The target was a symmetrical bis(5'-nucleosyl)-tetraphosphatase from Bacillus, with the sequence: MLYKEIYSFSPTGKIENDIKDFLLKYNQKPTYKHSIRVANEARKIAKMFYEDEEKAAIAGYLHDISAIFPNEVRIVVAEEFGIEILEEERKFPMIIHQKLSRVIAKEIFKVHDEETLNAICCHTTLRKHATKMDLVLFVADKIEWDQNGTPPYLVEVKKGLEKSLEHAAFAYISYLWDRKDTLKVLHPWLEDAYWQLKEIVE

The starting binder was an antibody Fv: VH: QVQLVQSGAEVKKPGASVKVSCKASGYSFAGYVLHWVRQAPGQGLEWMGYILPMVDYTKYNEKFKGKATMTSDTSASTAYMELSSLRSDDTAVYYCARLLPTSEDDTAYWGQGTTVTVSS VL: DIVMTQSPSTLSASVGDRVTITCKASQSISDFLAWYQQKPGKAPKLLISDASKLVSGVPSRFSGSGSGTEFTLTISSLQPDDFATYFCQQEYSDTFTFGQGTKLEIK

Folding the sequences together gives this model.
Amino acid sequence: MLYKEIYSFSPTGKIENDIKDFLLKYNQKPTYKHSIRVANEARKIAKMFYEDEEKAAIAGYLHDISAIFPNEVRIVVAEEFGIEILEEERKFPMIIHQKLSRVIAKEIFKVHDEETLNAICCHTTLRKHATKMDLVLFVADKIEWDQNGTPPYLVEVKKGLEKSLEHAAFAYISYLWDRKDTLKVLHPWLEDAYWQLKEIVE
Amino acid sequence: QVQLVQSGAEVKKPGASVKVSCKASGYSFAGYVLHWVRQAPGQGLEWMGYILPMVDYTKYNEKFKGKATMTSDTSASTAYMELSSLRSDDTAVYYCARLLPTSEDDTAYWGQGTTVTVSS
Amino acid sequence: DIVMTQSPSTLSASVGDRVTITCKASQSISDFLAWYQQKPGKAPKLLISDASKLVSGVPSRFSGSGSGTEFTLTISSLQPDDFATYFCQQEYSDTFTFGQGTKLEIK
Repeated sequence: MLYKEIYSFSPTGKIENDIKDFLLKYNQKPTYKHSIRVANEARKIAKMFYEDEEKAAIAGYLHDISAIFPNEVRIVVAEEFGIEILEEERKFPMIIHQKLSRVIAKEIFKVHDEETLNAICCHTTLRKHATKMDLVLFVADKIEWDQNGTPPYLVEVKKGLEKSLEHAAFAYISYLWDRKDTLKVLHPWLEDAYWQLKEIVE
Repeated sequence: QVQLVQSGAEVKKPGASVKVSCKASGYSFAGYVLHWVRQAPGQGLEWMGYILPMVDYTKYNEKFKGKATMTSDTSASTAYMELSSLRSDDTAVYYCARLLPTSEDDTAYWGQGTTVTVSS
Repeated sequence: DIVMTQSPSTLSASVGDRVTITCKASQSISDFLAWYQQKPGKAPKLLISDASKLVSGVPSRFSGSGSGTEFTLTISSLQPDDFATYFCQQEYSDTFTFGQGTKLEIK
């Protein structure tokens, strides 16, 4: 395997230290800090909606763990993991990091909880029939985004959280949908999520 | 016990090329990004780029694209940096470095530097 | 690129002095800043990571502070071993950059 060296990593079980050590080896300090912020936000949102706080935190810690792979190599790595790659993901390889992060969370960090793994696997695009955990992580990640400054959609997402997880997720997806002509690709999972959330919320 | 040991000083004429080596020990070479940094005489530190040996990926400072070529041999735990079409202003000390601290290793590691002198 | 600007370029001081070196980033870099010391003919030595975390084995007279765009390195009581050149470095972006350096000289 091209990337077999990641299997030499032995997690200690102290997840904040483990993700720090894993990400910093590959020059990913901003991703480490982002993952901490998302885990904390996911725990808070999970508490708010009576979801499992520790599962949400683990999902947040690990959602971007595949950042160790530069965009330029993500398709090759995904093929070696046997991951199904959509045409949209070939056009914009950044998106496949959600599928790669699921694999690393399972195989390196020994996460076996499918609810947690599934949330990681769709944290960028969401999906149709999203679980509450999927929504918790999705919303947390958009609130604690990995860019400078305040997310332009933050007010509407937080306003949506006063109503439900679905309203919060839809506030973000609607923001993107209104600007979909500017997206590099329209991922089919995101499109499916948009239409389903629209039916639920409206 | 982490060590980065670089090849010896080089004197070259303009137009030639040079290949600097950096042999790593005391850690899993493939599992860490390795940086290259140059320092011209009397000048500051200038980041040149890095290599990620695990996937043979390189990121270059735009200034050095076409000038520098970074490679590695994971079986030998050795990184290489080749400079082509040398000019007198390529005279500098070239360092390899493992820059980011971890929870178990709170410092950075630098090679001893390789002096490359370009003169006619 | 994120430009790192140090001041002063040269600083003259005496043993026992308190000295401060500043580093300004062209954009916010949070606390992703390192301070290095370099003596002539030697590789740089990391003093401080994450703007303020003192590296093991570095004397406690060294301290760092700041976040966002403005950072300082302070030496509380200058010792003979501290006459060197000091560099800041941002670790925020994937394309690292160093400040131009501050040479600390004997007055």

Numbering runs sequentially along each chain rather than by an antibody scheme. Binder residues are marked VH or VL, and unmarked residues belong to the target. Nothing here was measured: every structure and every effect on binding is a prediction.

The site was largely helical. VH CDR-H2 covered a mostly nonpolar patch including Tyr3, Ile6, Tyr26, Phe69 and Pro70, while CDR-H1 met Glu5 and Lys25 to Asn27, and CDR-H3 reached Asp21. VL faced a basic stretch, where VL Asp50 and VL Glu91 formed salt bridges with Lys29, and VL Asp31 with Lys33.

## Trial 1: VL 32 and VL 91

Against the starting design, the variant with glutamine in place of VL Phe32 and tryptophan in place of VL Glu91 lost heavily on predicted affinity. VL Phe32 had rested against Lys29, Pro30 and Lys33, and VL Glu91 had paired with Lys29. The variant could not be placed reliably on the target. Trading a charge partner for a bulky ring was a plausible cause, although the mutations were not separated.

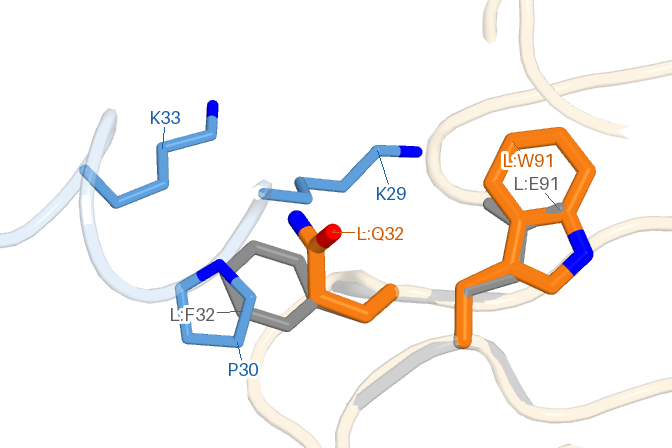
Glutamine in place of VL Phe32 and tryptophan in place of VL Glu91, overlaid on the earlier pose, with old side chains gray, new ones orange, and target Lys29, Pro30 and Lys33 blue. Throughout, dashed lines are the polar contacts of just the one model drawn; the text counts only contacts that most of the models share.

## Trial 2: VH 54 and VL 92

With arginine in place of VH Met54 and glutamate in place of VL Tyr92, the binder was predicted to fall far short of the working design, still the starting sequence. VH Arg54 formed a salt bridge with Glu5 but gave up the methionine's contacts with Ile6, Tyr26 and Phe69. VL Glu92 exchanged a hydrogen bond to Asn148 for a salt bridge with Lys33. Nearby, VH Ser28 and VH Ala30 lost Glu5, and VH Val55 lost Phe69. The new charge pairs apparently could not make up for the lost packing and hydrogen bonds.

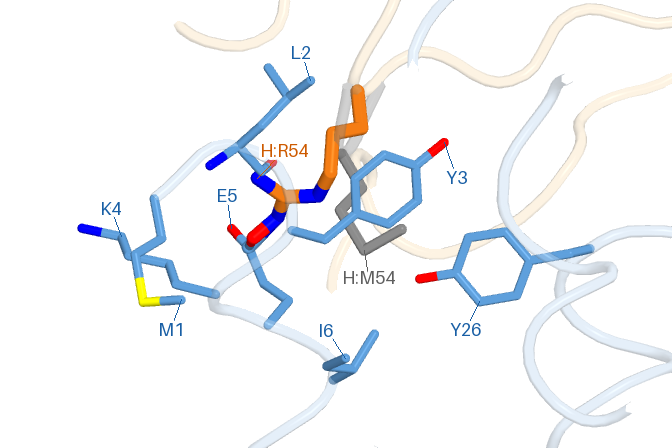
Arginine in place of VH Met54, with target residues including Tyr3, Glu5, Ile6 and Tyr26.

## Trial 3: VH 31 and VL 91

Tyrosine in place of VH Gly31 and glutamine in place of VL Glu91 made for a far worse predicted binder. VH Gly31 had only grazed Lys25 and Tyr26, and no dependable complex emerged to show the new contacts. The ring may have crowded CDR-H1, while glutamine, though close to glutamate in size, offered Lys29 no charge.

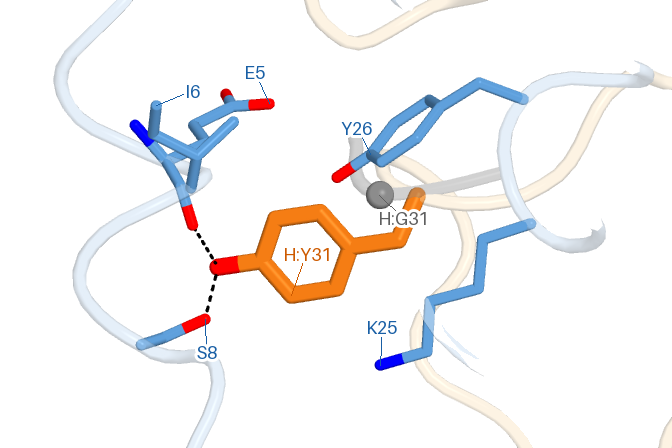
Tyrosine in place of VH Gly31, near target Glu5, Lys25 and Tyr26.

## Trial 4: VH 30 and VL 91

When threonine in place of VH Ala30 and aspartate in place of VL Glu91 were applied, binding was predicted to strengthen. VH Thr30 kept the alanine's contact with Glu5 and added a hydrogen bond, which a methyl group cannot offer. The shorter VL Asp91 retained the salt bridge to Lys29 and also lay against that residue. Either could have produced the gain, and both entered the working design.

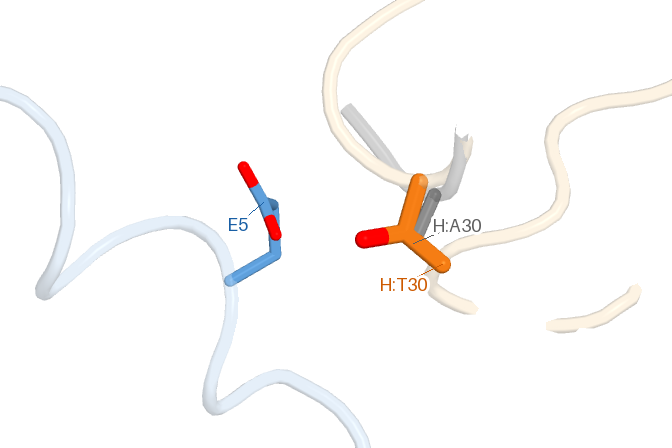
Threonine in place of VH Ala30, beside target Glu5.

## Trial 5: VH 54 and VL 91

The computed affinity of the variant with tryptophan in place of both VH Met54 and VL Asp91 came out far behind that of the working design. Its binding mode was unresolved. A rigid indole may have fitted poorly where flexible methionine lay among Tyr3, Ile6, Tyr26 and Phe69, and Lys29 again lost an acidic partner.

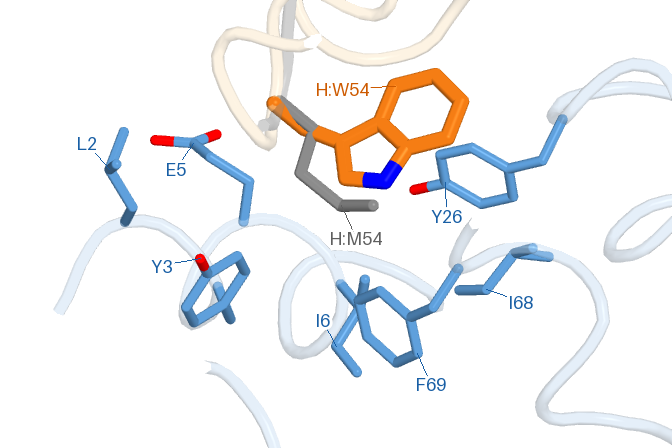
Tryptophan in place of VH Met54, among target Tyr3, Ile6, Tyr26 and Phe69.

## Trial 6: VH 30 and VL 53

Against the working design, the variant with tyrosine in place of VH Thr30 and aspartate in place of VL Lys53 lost by a wide margin on predicted affinity. VL Lys53 had sat near the like-charged Lys20, so reversing its charge looked favorable, yet the variant found no convincing orientation. Tyrosine may have been too long to reproduce the threonine's hydrogen bond to Glu5, but the contacts did not settle the cause.

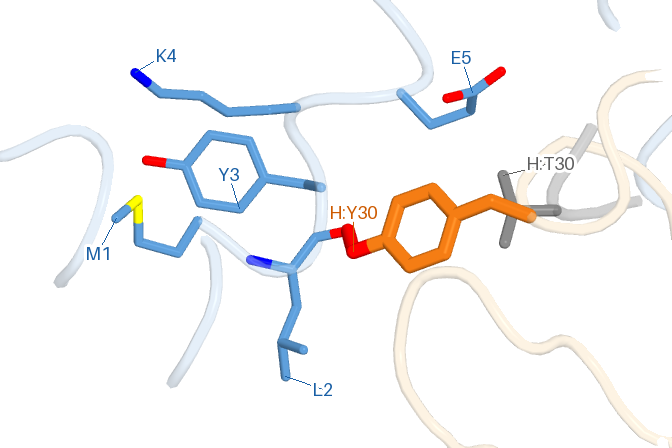
Tyrosine in place of VH Thr30, with target Met1 through Glu5.

## Trial 7: VH 54 and VH 57

With tryptophan in place of VH Met54 and glutamate in place of VH Tyr57, the modelled binder greatly underperformed the working design. VH Tyr57 had leaned on Pro70 and Glu72. The new contacts were uncertain, but glutamate would bring a negative charge toward Glu72, and tryptophan could again have crowded the nonpolar patch.

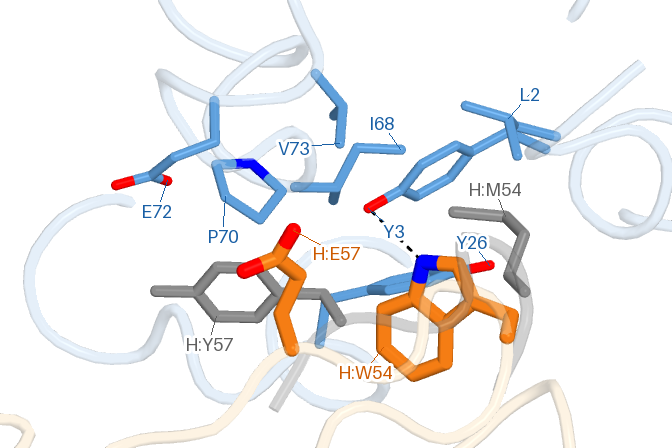
Tryptophan in place of VH Met54 and glutamate in place of VH Tyr57, near target Tyr3, Tyr26, Pro70 and Glu72.

## Trial 8: VH 52 and VH 57

Phenylalanine in place of VH Leu52 and proline in place of VH Tyr57 made for a much worse binder in the prediction. VH Leu52 had fitted against Tyr26 and Pro70, so both mutations altered residues covering Pro70. No trustworthy complex resulted. The phenyl ring may have been too bulky, or proline may have distorted CDR-H2 while removing an aromatic contact.

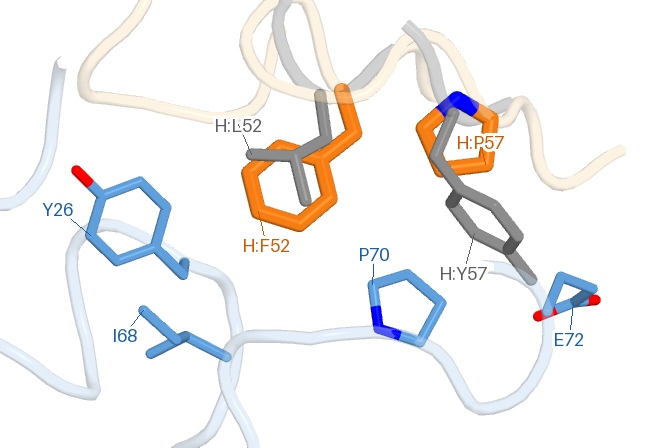
Phenylalanine in place of VH Leu52 and proline in place of VH Tyr57, with target Tyr26, Ile68, Pro70 and Glu72.

## Trial 9: VH 31 and VL 92

When leucine in place of VH Gly31 and arginine in place of VL Tyr92 were introduced, binding was predicted to weaken sharply. Both old residues made only marginal contact in the working design, and the variant had no well-defined placement, so the contacts explained little. Together with trial 3, the result suggested that VH 31 might need glycine's small size or backbone freedom. Arginine also added positive charge near the target's lysines.

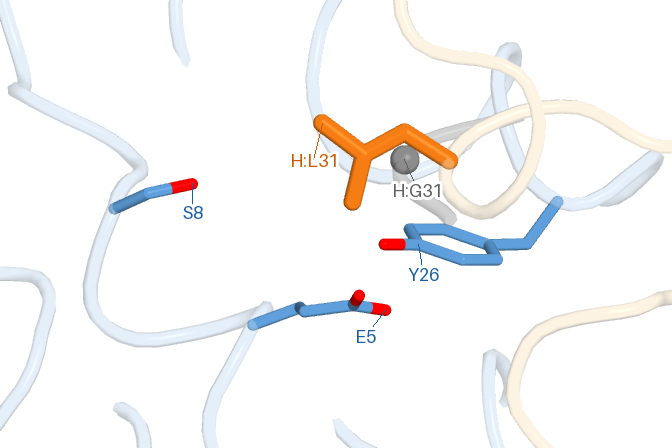
Leucine in place of VH Gly31, near target Glu5, Ser8 and Tyr26.

## Trial 10: VL 50 and VL 91

The predicted affinity with tyrosine in place of VL Asp50 and asparagine in place of VL Asp91 came out far behind that of the working design. Both aspartates had formed salt bridges with Lys29, and the variant could not be positioned with confidence. Neutral replacements probably left the lysine's charge uncompensated.

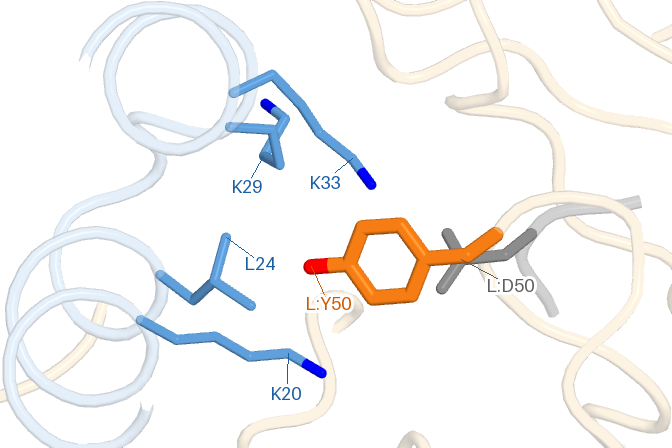
Tyrosine in place of VL Asp50, with target Lys20, Leu24, Lys29 and Lys33.

## Trial 11: VL 31 and VL 50

Against the working design, the variant with serine in place of VL Asp31 and glycine in place of VL Asp50 lost badly on computed affinity. The mutations removed the acids paired with Lys33 and Lys29, respectively, and left the binding mode uncertain. Because both replacements were small, lost attraction was a likelier explanation than crowding.

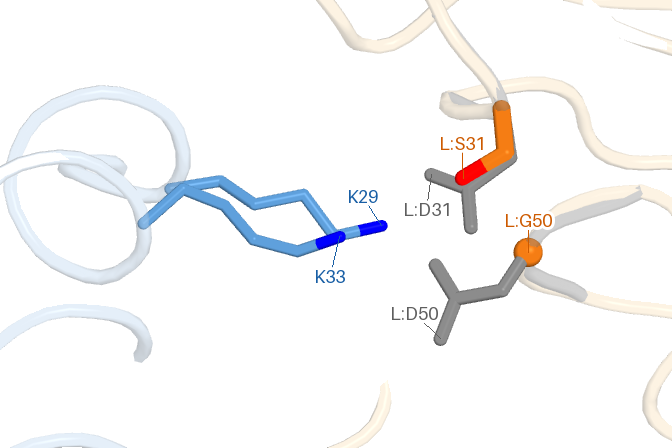
Glycine in place of VL Asp50 and serine in place of VL Asp31, overlaid on the earlier pose beside target Lys29 and Lys33.

## Trial 12: VH 28 and VH 30

With threonine in place of VH Ser28 and aspartate in place of VH Thr30, the binder was predicted to underperform the working design. Both old residues had hydrogen-bonded to Glu5, whereas their replacements touched it without those bonds. VH Asp30 also set a carboxylate beside the target's own, probably adding repulsion.

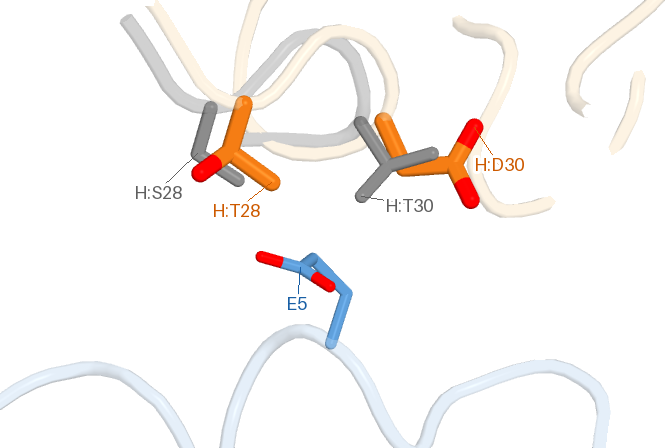
Aspartate in place of VH Thr30 and threonine in place of VH Ser28, beside target Glu5.

## Trial 13: VL 32 and VL 55

Glutamine in place of VL Phe32 and isoleucine in place of VL Val55 made for a better predicted binder. VL Gln32 gave up the ring's contacts with Pro30 and Lys33 but stayed against Lys29 and hydrogen-bonded to it, as suits an amide beside a lysine. VL 55 had no persistent target contact before or after.

Elsewhere, VH Tyr50 met Asn27, VH Thr102 met Asp21, and VL Asp94 gained a backbone hydrogen bond with Asn27, while VH Tyr57 left Glu72 and VL Phe96 left Asn27. Both mutations were carried forward, though neither could be credited alone. The tolerance of glutamine here pointed to VL Trp91 as the likelier liability in trial 1.

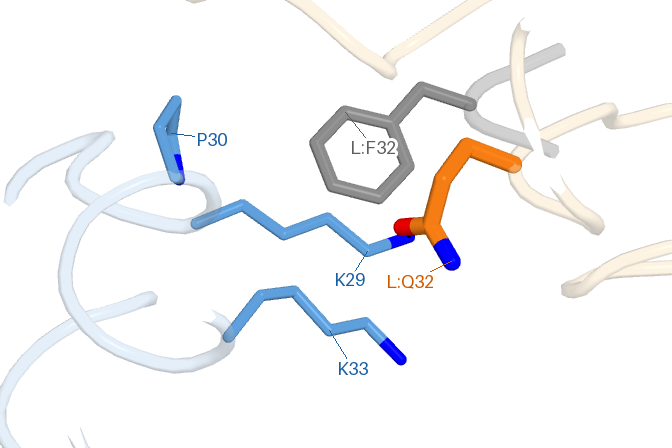
Glutamine in place of VL Phe32, with target Lys29, Pro30 and Lys33.

## Trial 14: VH 103

When proline was put in place of VH Ser103, binding was predicted to weaken greatly. The serine had touched Asn17 and hydrogen-bonded to Asp21 through both backbone and side chain. The variant gave no reliable complex. Proline lacks a hydroxyl and a backbone NH, so it probably broke these bonds and may also have bent CDR-H3.

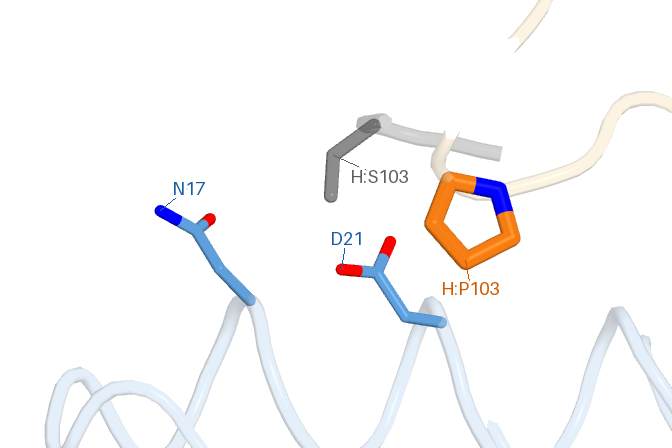
Proline in place of VH Ser103, near target Asn17 and Asp21.

## Trial 15: VH 52

The computed affinity with histidine in place of VH Leu52 came out ahead of that of the working design. Histidine preserved the packing against Tyr26 and Pro70 and added a hydrogen bond to the backbone of Ile68. VH Thr30 and VH Gly31 gained backbone hydrogen bonds with Tyr26, and VH Tyr57 regained Glu72, although VH Val33 lost Asn27.

The gain belonged to this single mutation, which joined the working design. A compact polar ring apparently suited a spot offering both nonpolar surface and a backbone partner, which neither a leucine nor a phenylalanine side chain could hydrogen-bond to.

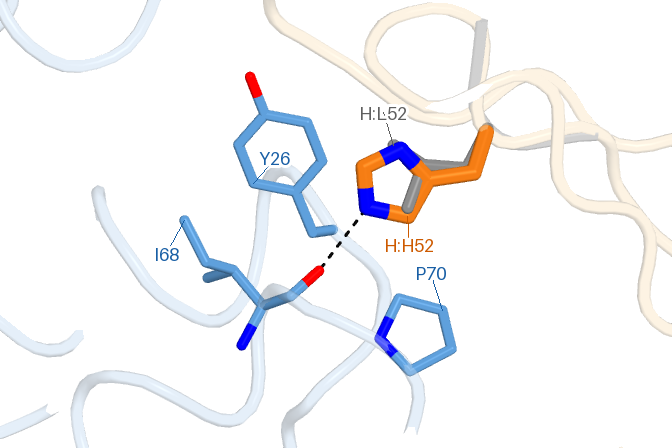
Histidine in place of VH Leu52, with target Tyr26, Ile68 and Pro70.

## Trial 16: VH 35 and VH 103

Against the working design, the variant with asparagine in place of VH His35 and phenylalanine in place of VH Ser103 roughly tied on predicted affinity. VH Asn35 hydrogen-bonded to Asn27, which the histidine had scarcely reached. VH Phe103 lost the side-chain bond to Asp21 but kept the backbone bond and the contact with Asn17. VH Val33 and VL Phe96 regained Asn27 and VH Thr102 met Leu24, while VL Asp94 lost its bond to Asn27.

Gains and losses may have cancelled, and neither mutation was kept. Comparison with proline suggested that the backbone at VH 103 mattered more than the hydroxyl.

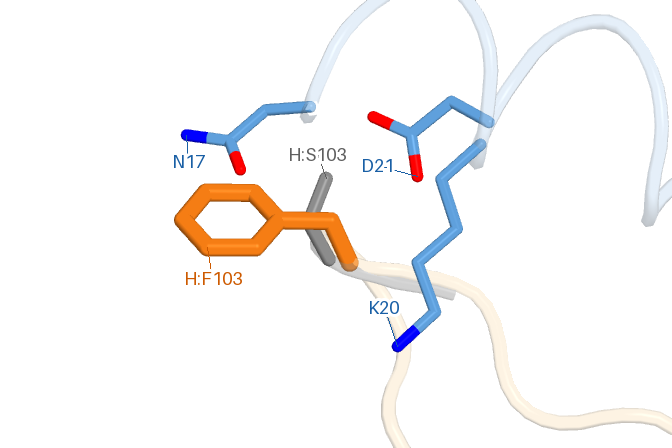
Phenylalanine in place of VH Ser103, with target Asn17, Lys20 and Asp21.

## Trial 17: VH 52 and VL 91

With leucine in place of VH His52 and glutamate in place of VL Asp91, both reversions, the modelled binder underperformed the working design. The bond to Ile68 disappeared, as did the backbone bonds from VH Thr30 and VH Gly31 to Tyr26. VL Glu91 kept both the packing and the salt bridge with Lys29, so losing histidine was the likelier cause, consistent with trial 15.

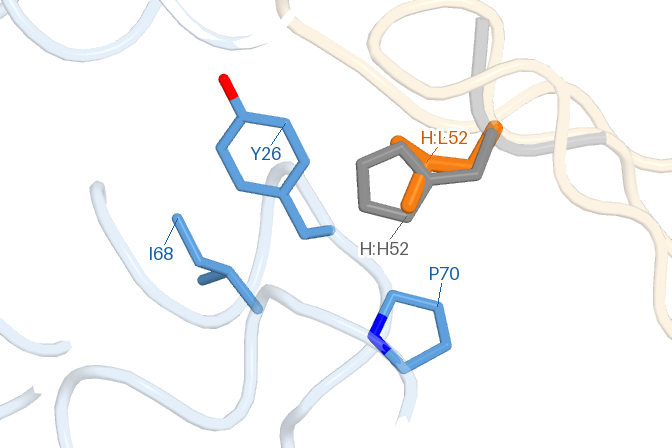
Leucine in place of VH His52, with target Tyr26, Ile68 and Pro70.

## The final design

The best design came from trial 15, had a confidently modelled interface, and was predicted to bind far better than the start. It carried VH Thr30, VH His52, VL Gln32, VL Ile55 and VL Asp91: VH: QVQLVQSGAEVKKPGASVKVSCKASGYSFTGYVLHWVRQAPGQGLEWMGYIHPMVDYTKYNEKFKGKATMTSDTSASTAYMELSSLRSDDTAVYYCARLLPTSEDDTAYWGQGTTVTVSS VL: DIVMTQSPSTLSASVGDRVTITCKASQSISDQLAWYQQKPGKAPKLLISDASKLISGVPSRFSGSGSGTEFTLTISSLQPDDFATYFCQQDYSDTFTFGQGTKLEIK

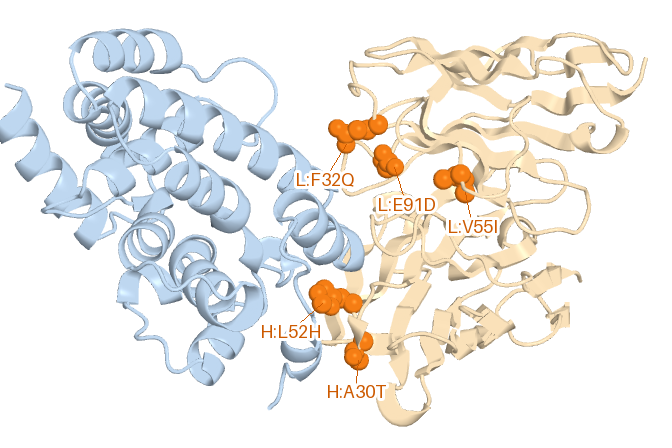
The final complex, with the target pale blue, the binder pale orange, and side chains that differ from the start as orange spheres.

## What the predictions favored

On VL, the predictions favored acids at positions 50 and 91 around Lys29, with glutamine alongside at 32. Every variant that removed either charge fared far worse, although each carried a second mutation.

On VH, the best-isolated preference was histidine at 52, combining packing on Tyr26 and Pro70 with a bond to the Ile68 backbone. The favored designs also kept flexible methionine at VH 54 on the nonpolar patch, tyrosine at VH 57 over Pro70, small hydroxyl residues at VH 28 and 30 for Glu5, glycine at VH 31, and a backbone at VH 103 able to bond with Asp21.

The predictions disfavored proline at VH 103 and, on the weaker evidence of paired mutations, arginine or tryptophan at VH 54, bulk at VH 30 or 31, and acids facing Glu5 or Glu72. Overall, they favored adding hydrogen bonds with modestly sized side chains while preserving the nonpolar patch and the charge pairing at Lys29.